# Redesigning an antibody Fv against a Spo0E family phosphatase

The target was an aspartyl-phosphate phosphatase Spo0E family protein from Bacillota.

Target sequence: MNKRYKFMNIKLQLIKRELESLRLILHFLLNFKKPTDKIVVSCSQQLDEVIVKYEKVKATCKKVA

Starting Fv, numbered sequentially along each chain: VH: EVQLLESGGGLVRPGGSLRLSCAASEFPLLLSRNVWVRQAPGKGLEWVSAILIDGSPIYYADSVKSRFTISRDNSKNTLYLQMNSLRAEDTAVYYCAREPVGYSSGIGLWGRGTLVTVSS VL: QSVLTQPPSVSAAPGQKVAVSCSGSSSNIEYDDISWYQQLPGTAPKLLIYDDNKRPSGIPDRFSGSKSGTSATLGITGLQTGDEADYYCGTWQYVFDSSVFGGGTRLTVL

Folding the sequences together gives this model.
Amino acid sequence: MNKRYKFMNIKLQLIKRELESLRLILHFLLNFKKPTDKIVVSCSQQLDEVIVKYEKVKATCKKVA
Amino acid sequence: EVQLLESGGGLVRPGGSLRLSCAASEFPLLLSRNVWVRQAPGKGLEWVSAILIDGSPIYYADSVKSRFTISRDNSKNTLYLQMNSLRAEDTAVYYCAREPVGYSSGIGLWGRGTLVTVSS
Amino acid sequence: QSVLTQPPSVSAAPGQKVAVSCSGSSSNIEYDDISWYQQLPGTAPKLLIYDDNKRPSGIPDRFSGSKSGTSATLGITGLQTGDEADYYCGTWQYVFDSSVFGGGTRLTVL
């Protein structure tokens, strides 16, 4: 296993943690807020950005594996 | 406007304590990773401490471990740095900053800084 | 401690171009993304380049970034007197649970 793969996998797991945190925050907010509330929209937009980054890094990990 | 504003700096004697505040405007700190970065007079940038989206600290610089504590109050939309047992080498401008999502590189939002001077 | 090494200063005339180097290691420059910052006198740092070579909105294309191996470069063309500042490279080092910035490079426009 090469050093680049190990590093990329560590980064992938960090991004996954951030993704899961945003998902939990979104689910929590929707108990008390409408989907059109500014904080819900902001959380959803950031989650979309993190998902895109996660998929990019995941694809890179597969290529170097 | 989207901004960060630090306060709480000042002159303090060695061994003293200060609490820095960083108020965020027009975005929720809850949704971001936030950091403190400092710059001693005439010196470069030094990353001090960071807090994750879920509110758990992720690290402290070795030079400040056990003496500094980062925290966030989401109801006040404010980030804090509690600084204890201050030393002369802690003298610096302290910046509050927002990390990008997805562990992209680059700190895009900085406060204007607050000066901490530790001197007898 | 600075594990990213930058020259202390660089200079060039107005209208010319300059490169600011940042040297590191596999664990910071080669495997991770690099950012660049401009700090004008008396002001907070400002992000110029993120993810090795991307510019935030509002940063003109005369600022550019590149990376090869364990070295990164900030390029500035069409130099203006307003470009006189300190320039820092930076990276997040996840493996060592730390962040790091270069020591800074003072650009003088002569």

Every structure and change in binding was computed rather than measured.

## Heavy-chain L30E + L31P + G102F

L30E + L31P + G102F severely impaired predicted binding relative to the starting design, the first reference. Heavy-chain Leu30 and Leu31 had rested on target Ile25, while the heavy-chain Gly102 backbone hydrogen-bonded to target Glu18. The candidate could not be placed reliably, perhaps because charge and proline suited the hydrophobic patch poorly.

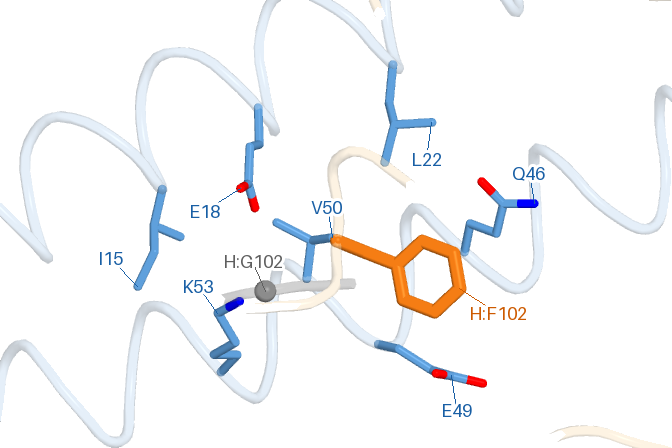
Heavy-chain G102F near target Glu18, Gln46 and Val50, with the old residue gray, the new orange and the target's blue. The close-ups each come from a single predicted structure, whose polar contacts are dashed; the text follows the consensus of the predictions, so the two can differ.

## Heavy-chain L31R + L52F, light-chain Y31S

Set against the reference, L31R + L52F + Y31S was far inferior in predicted binding, with no dependable pose. Heavy-chain Leu31 had covered target Ile25, Ser42 and Cys43, an uncharged patch that probably disfavored arginine. Heavy-chain Leu52 had met target Arg17, and light-chain Tyr31 target Lys3, Arg4 and Phe7.

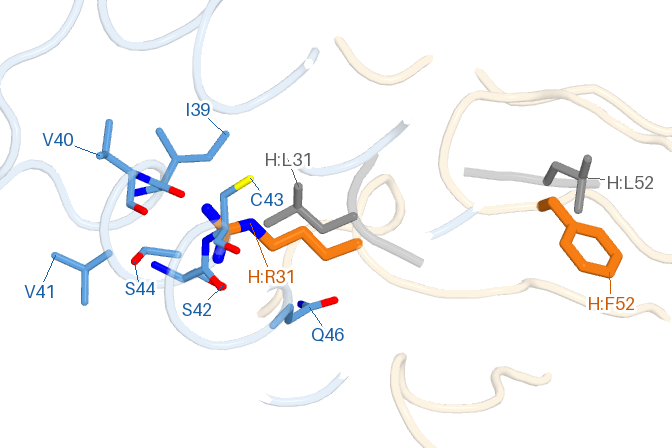
Heavy-chain L31R + L52F laid onto the reference pose, with target Ile39 to Ser44 and Gln46.

## Heavy-chain Y103D, light-chain Y31G + Y94H

The prediction classed Y103D + Y31G + Y94H as strongly affinity-reducing. Heavy-chain Tyr103 had lain against target Leu14, Ile15 and Glu18, whereas aspartate sat by the like-charged target Glu49. Light-chain Gly31 only grazed the target, and light-chain His94 let go of target Phe7, Lys11 and Leu14. Removing three tyrosines likely cost too much packing.

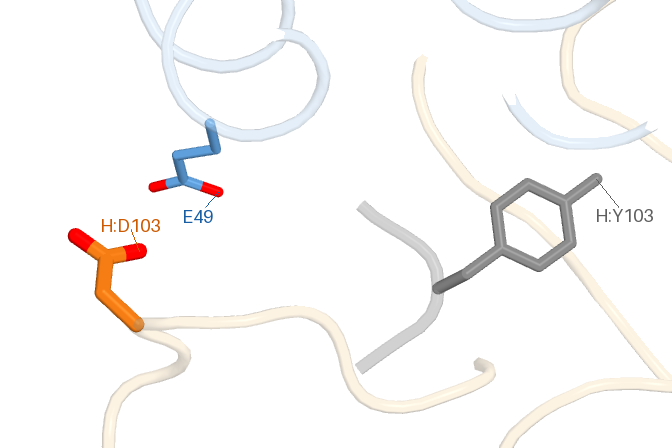
Heavy-chain Y103D beside target Glu49, with the old binder laid onto the new pose.

## Heavy-chain I53L, light-chain E30I + Y94F

Predicted affinity after I53L + E30I + Y94F stood about level with the reference, which was retained. Heavy-chain Leu53 preserved packing on target Glu18 and Leu22. Light-chain Phe94 kept target Phe7 and traded Lys11 and Leu14 for Ile10. Two salt bridges elsewhere disappeared without evident net cost.

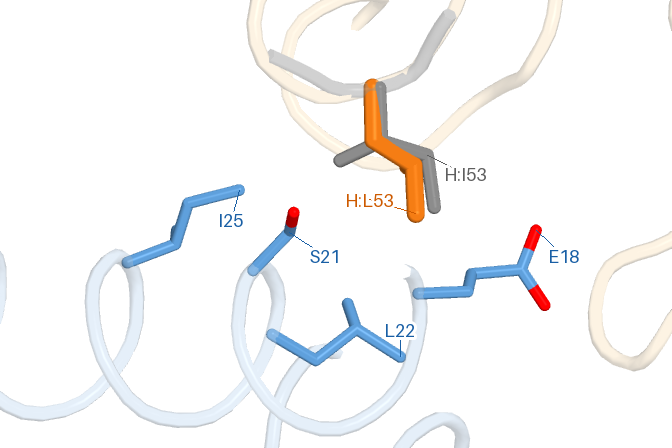
Heavy-chain I53L with target Glu18, Ser21, Leu22 and Ile25.

## Heavy-chain P28F, light-chain Y31D + W92F

The computed outcome of P28F + Y31D + W92F was positive for binding, and this candidate became the reference. Heavy-chain Pro28 had touched only target Ile39, while phenylalanine also reached Lys38 and Ser42. Light-chain Asp31 kept only the target Phe7 contact but brought negative charge to a basic region, and light-chain Phe92 brushed target Leu14. Broader packing and complementary charge may both have helped.

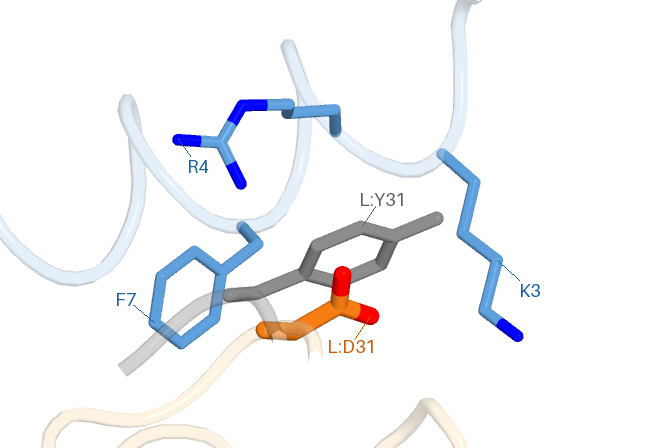
Light-chain Y31D with target Lys3, Arg4 and Phe7.

## Heavy-chain I53L + G102S, light-chain F96L

I53L + G102S + F96L brought a large loss of predicted binding. Heavy-chain Leu53 kept the same partners, and light-chain position 96 had no stable contact before or after. Heavy-chain Ser102 lost glycine's backbone hydrogen bond to target Glu18, suggesting that even a small side chain displaced the loop.

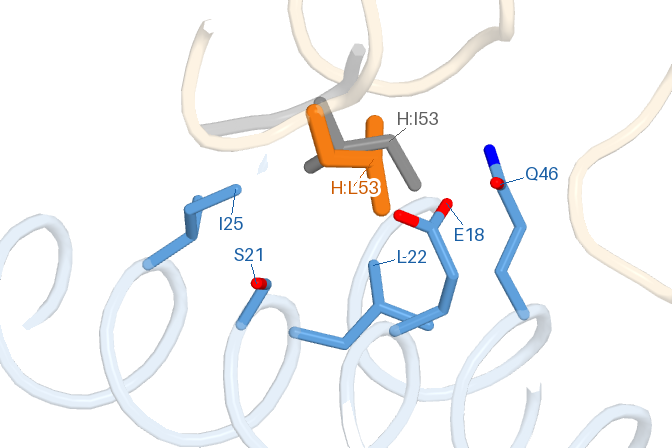
Heavy-chain I53L facing target Glu18, Ser21 and Leu22.

## Heavy-chain I53L + P57R, light-chain D97E

Compared with the reference, I53L + P57R + D97E was inferior in modelled binding. Light-chain Glu97 turned a glancing contact with target Arg17 into a salt bridge. However, heavy-chain Arg57 put a positive charge where proline had packed on that same arginine, and repulsion may have outweighed the gain.

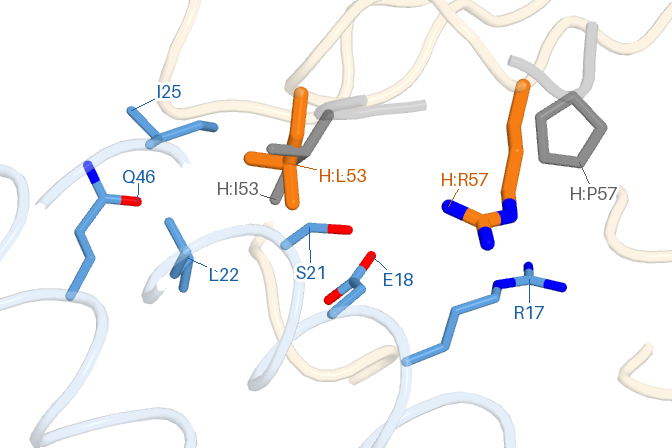
Heavy-chain I53L + P57R with target Arg17, Glu18 and Leu22.

## Heavy-chain I53L + P57R + G102S

I53L + P57R + G102S was predicted to be sharply affinity-reducing. Heavy-chain Arg57 again sat near target Arg17, and heavy-chain Ser102 hydrogen-bonded to target Glu49 instead of Glu18. Heavy-chain Leu53 added target Ile25, apparently too little to compensate.

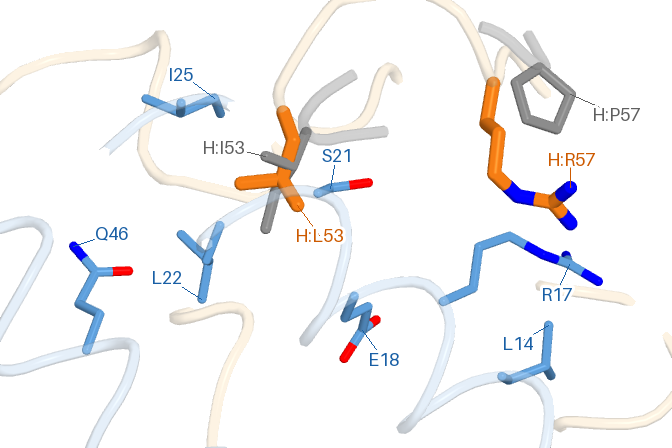
Heavy-chain I53L + P57R near target Arg17, Glu18 and Ile25.

## Heavy-chain I53L + G102S, light-chain D97E

Expected affinity after I53L + G102S + D97E fell below the reference. Heavy-chain Ser102 again lost the bond to target Glu18, and its loop neighbors lost packing on target Gln46 and Ile15. New polar contacts, including a salt bridge from light-chain Glu97 to target Arg17, may have softened the loss.

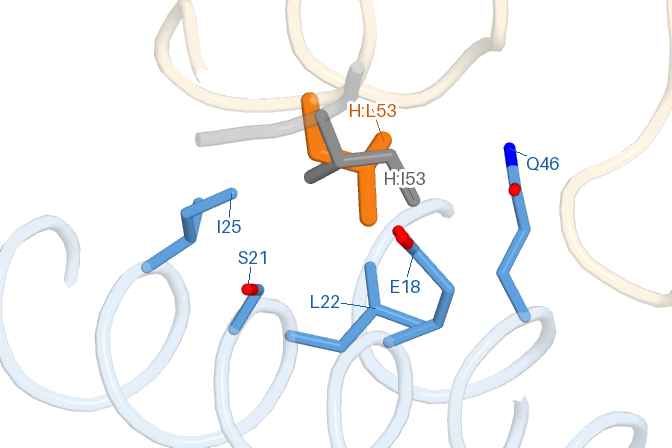
Heavy-chain I53L beside target Glu18, Ser21 and Leu22.

## Heavy-chain I53L + I58T, light-chain D32L

For I53L + I58T + D32L, the computed effect on binding was positive, making this the new reference. Heavy-chain Leu53 added target Ile25 to isoleucine's contacts, and light-chain Tyr94 gained target Ile10. Neither heavy-chain Thr58 nor light-chain Leu32 steadily touched the target. Extra hydrophobic packing was a plausible cause, but I53L had also appeared in neutral and losing candidates and could not be credited alone.

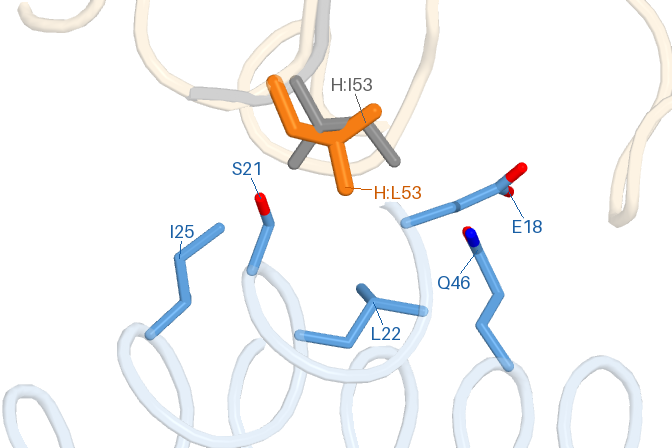
Heavy-chain I53L among target Glu18, Ser21, Leu22 and Ile25.

## Heavy-chain E26R + L31E, light-chain D33Q

E26R + L31E + D33Q greatly impaired predicted binding and left the pose uncertain. Heavy-chain Glu26 had only skimmed target Lys38. The likelier costs were putting a charge where heavy-chain Leu31 had covered target Ile25 and Cys43, and neutralizing light-chain Asp33, the salt-bridge partner of target Lys11.

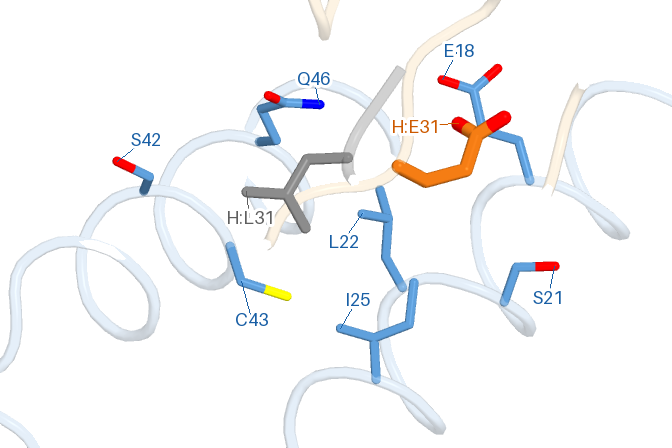
Heavy-chain L31E laid onto the reference pose, near target Ile25, Ser42 and Cys43.

## Heavy-chain G102A + Y103F, light-chain E30D

Against the reference, G102A + Y103F + E30D showed much poorer predicted binding. Heavy-chain Phe103 preserved tyrosine's packing on target Leu14 and Ile15. Target Glu18, however, lost both its hydrogen bond to heavy-chain position 102 and its salt bridge to heavy-chain Arg33. Alanine's methyl group may have upset that network.

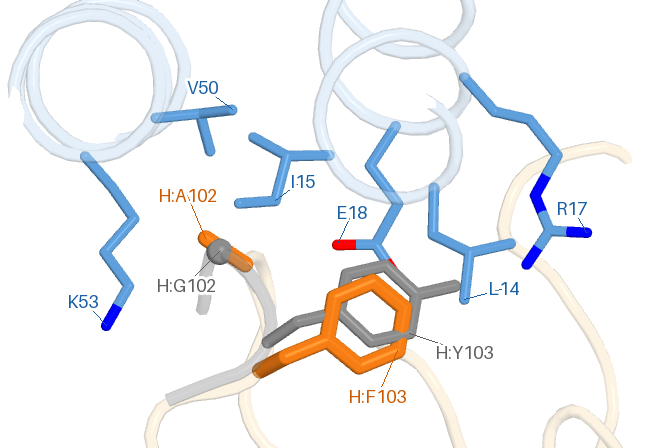
Heavy-chain G102A + Y103F with target Leu14, Ile15 and Glu18.

## Heavy-chain L31V, light-chain D33I + D97E

L31V + D33I + D97E was computed to be strongly affinity-reducing, and no trustworthy pose emerged. Valine may have been too short to span target Ile25, Ser42 and Cys43 as heavy-chain Leu31 had. Light-chain Ile33 also lacked aspartate's charge for pairing with target Lys11.

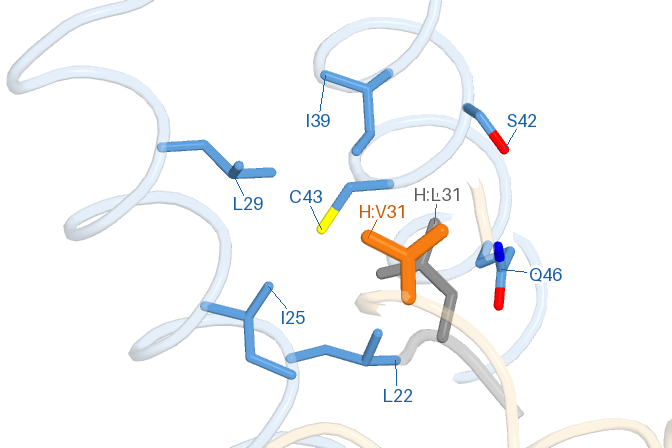
Heavy-chain L31V with target Ile25, Ser42, Cys43 and Gln46.

## Heavy-chain G102A + Y103W, light-chain Y94W

Modelled affinity after G102A + Y103W + Y94W stood far below the reference. Both tryptophans still packed on target Leu14, and light-chain Trp94 exchanged target Ile10 for Phe7 and Ile15. Yet heavy-chain Ala102 and Ser104 lost hydrogen bonds to target Glu18 and Lys53 respectively, suggesting that added bulk unseated the loop.

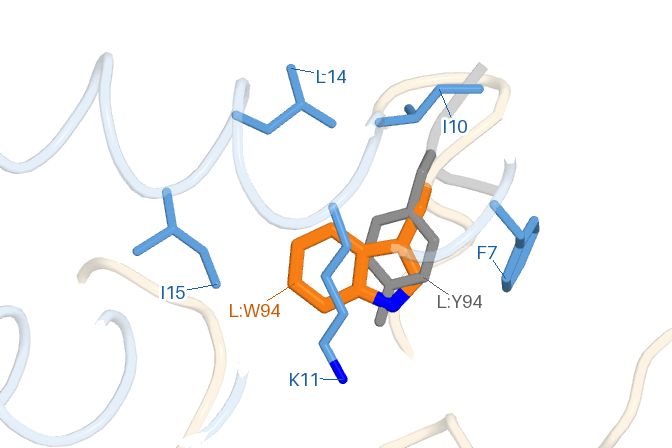
Light-chain Y94W with target Phe7, Ile10, Lys11, Leu14 and Ile15.

## Heavy-chain L52V, light-chain Y94E + D97S

The computed result for L52V + Y94E + D97S was negative for binding. Light-chain Ser97 gave up aspartate's salt bridge to target Arg17, and heavy-chain Val52 lost a faint contact there. Light-chain Glu94 retained target Ile10, Lys11 and Leu14, though an acid probably suited that largely hydrophobic surface less than tyrosine.

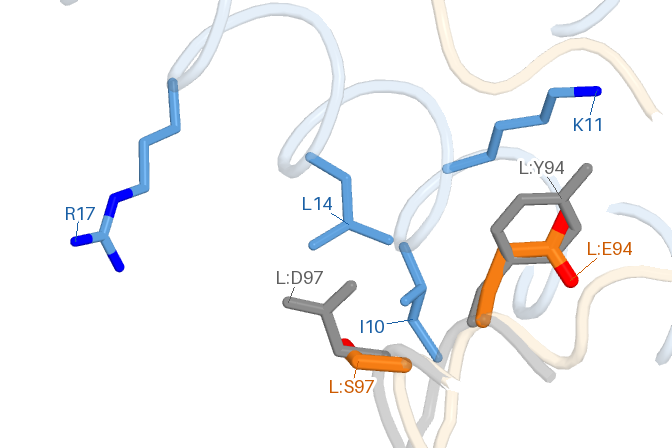
Light-chain Y94E + D97S with target Ile10, Lys11, Leu14 and Arg17.

## Heavy-chain F28P + V101I + G102S

A steep drop in predicted binding followed F28P + V101I + G102S. Heavy-chain Pro28 lost phenylalanine's hold on target Lys38, Ile39 and Ser42, while heavy-chain position 101 shifted from target Glu49 to Gln46 and Val50. Target Glu18 lost its bonds to heavy-chain positions 33 and 102, so two anchors seemed to fail together.

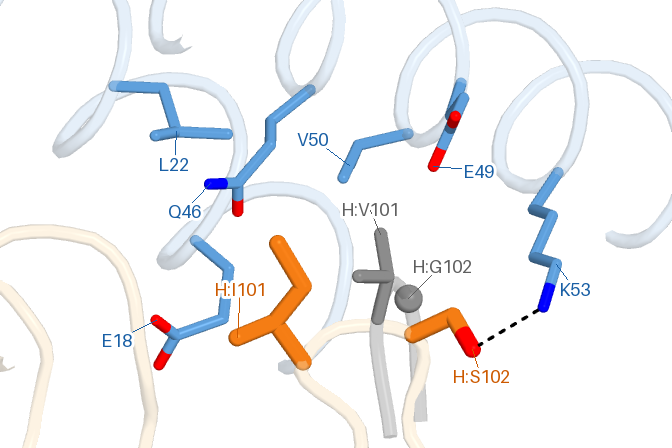
Heavy-chain V101I + G102S with target Glu18, Gln46, Val50 and Lys53.

## Heavy-chain L53I + G102A + Y103S

Beside the reference, L53I + G102A + Y103S was far weaker in predicted binding. Heavy-chain Ile53 kept only target Leu22, heavy-chain Ala102 lost the bond to target Glu18, and heavy-chain Ser103 no longer reached target Leu14 and Ile15. Together these losses probably loosened the grip along that helix.

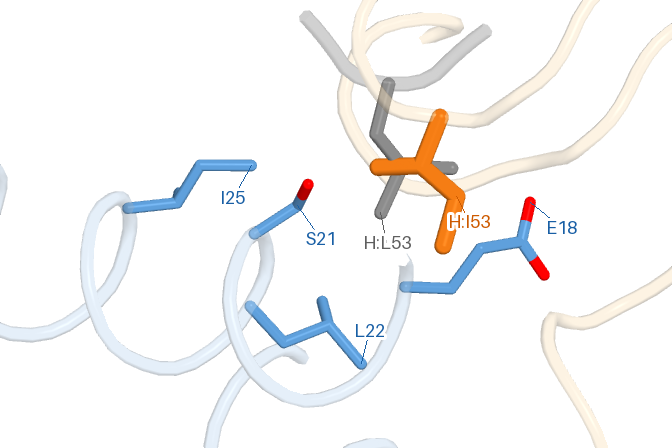
Heavy-chain L53I with target Glu18, Ser21, Leu22 and Ile25.

## The overall best design

The best predicted binder carried heavy-chain P28F + I53L + I58T and light-chain Y31D + D32L + W92F.

Final sequence: VH: EVQLLESGGGLVRPGGSLRLSCAASEFFLLLSRNVWVRQAPGKGLEWVSAILLDGSPTYYADSVKSRFTISRDNSKNTLYLQMNSLRAEDTAVYYCAREPVGYSSGIGLWGRGTLVTVSS VL: QSVLTQPPSVSAAPGQKVAVSCSGSSSNIEDLDISWYQQLPGTAPKLLIYDDNKRPSGIPDRFSGSKSGTSATLGITGLQTGDEADYYCGTFQYVFDSSVFGGGTRLTVL

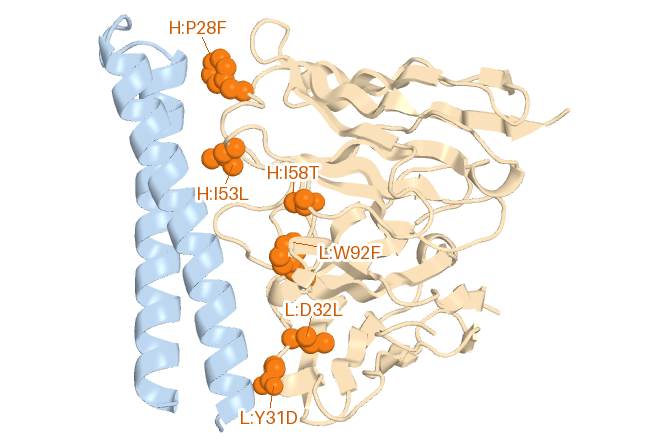
The final complex, with the target pale blue, the binder pale orange and substituted side chains as orange spheres.

## What this target wants

Substitutions always came in threes, so single-position preferences remained inferences. On the heavy chain, the predictions most consistently favored Leu31 against target Ile25 and Cys43, and Gly102, whose backbone joined heavy-chain Arg33 in holding target Glu18.

They also favored broad hydrophobic packing: heavy-chain Phe28 on target Ile39, heavy-chain Leu53 on target Leu22 and Ile25, and the rings of heavy-chain Tyr103 and light-chain Tyr94 around target Leu14. Acidic side chains complemented the target's positive charges, with light-chain Asp31, Asp33, Asp51 and Asp97 pairing in the final model with target Arg4, Lys11, Lys53 and Arg17 respectively.

The predictions argued against replacing heavy-chain Leu31 or Tyr103, adding any side chain at heavy-chain position 102, removing the charge of light-chain Asp33 or the ring at light-chain position 94, and placing a positive charge beside target Arg17.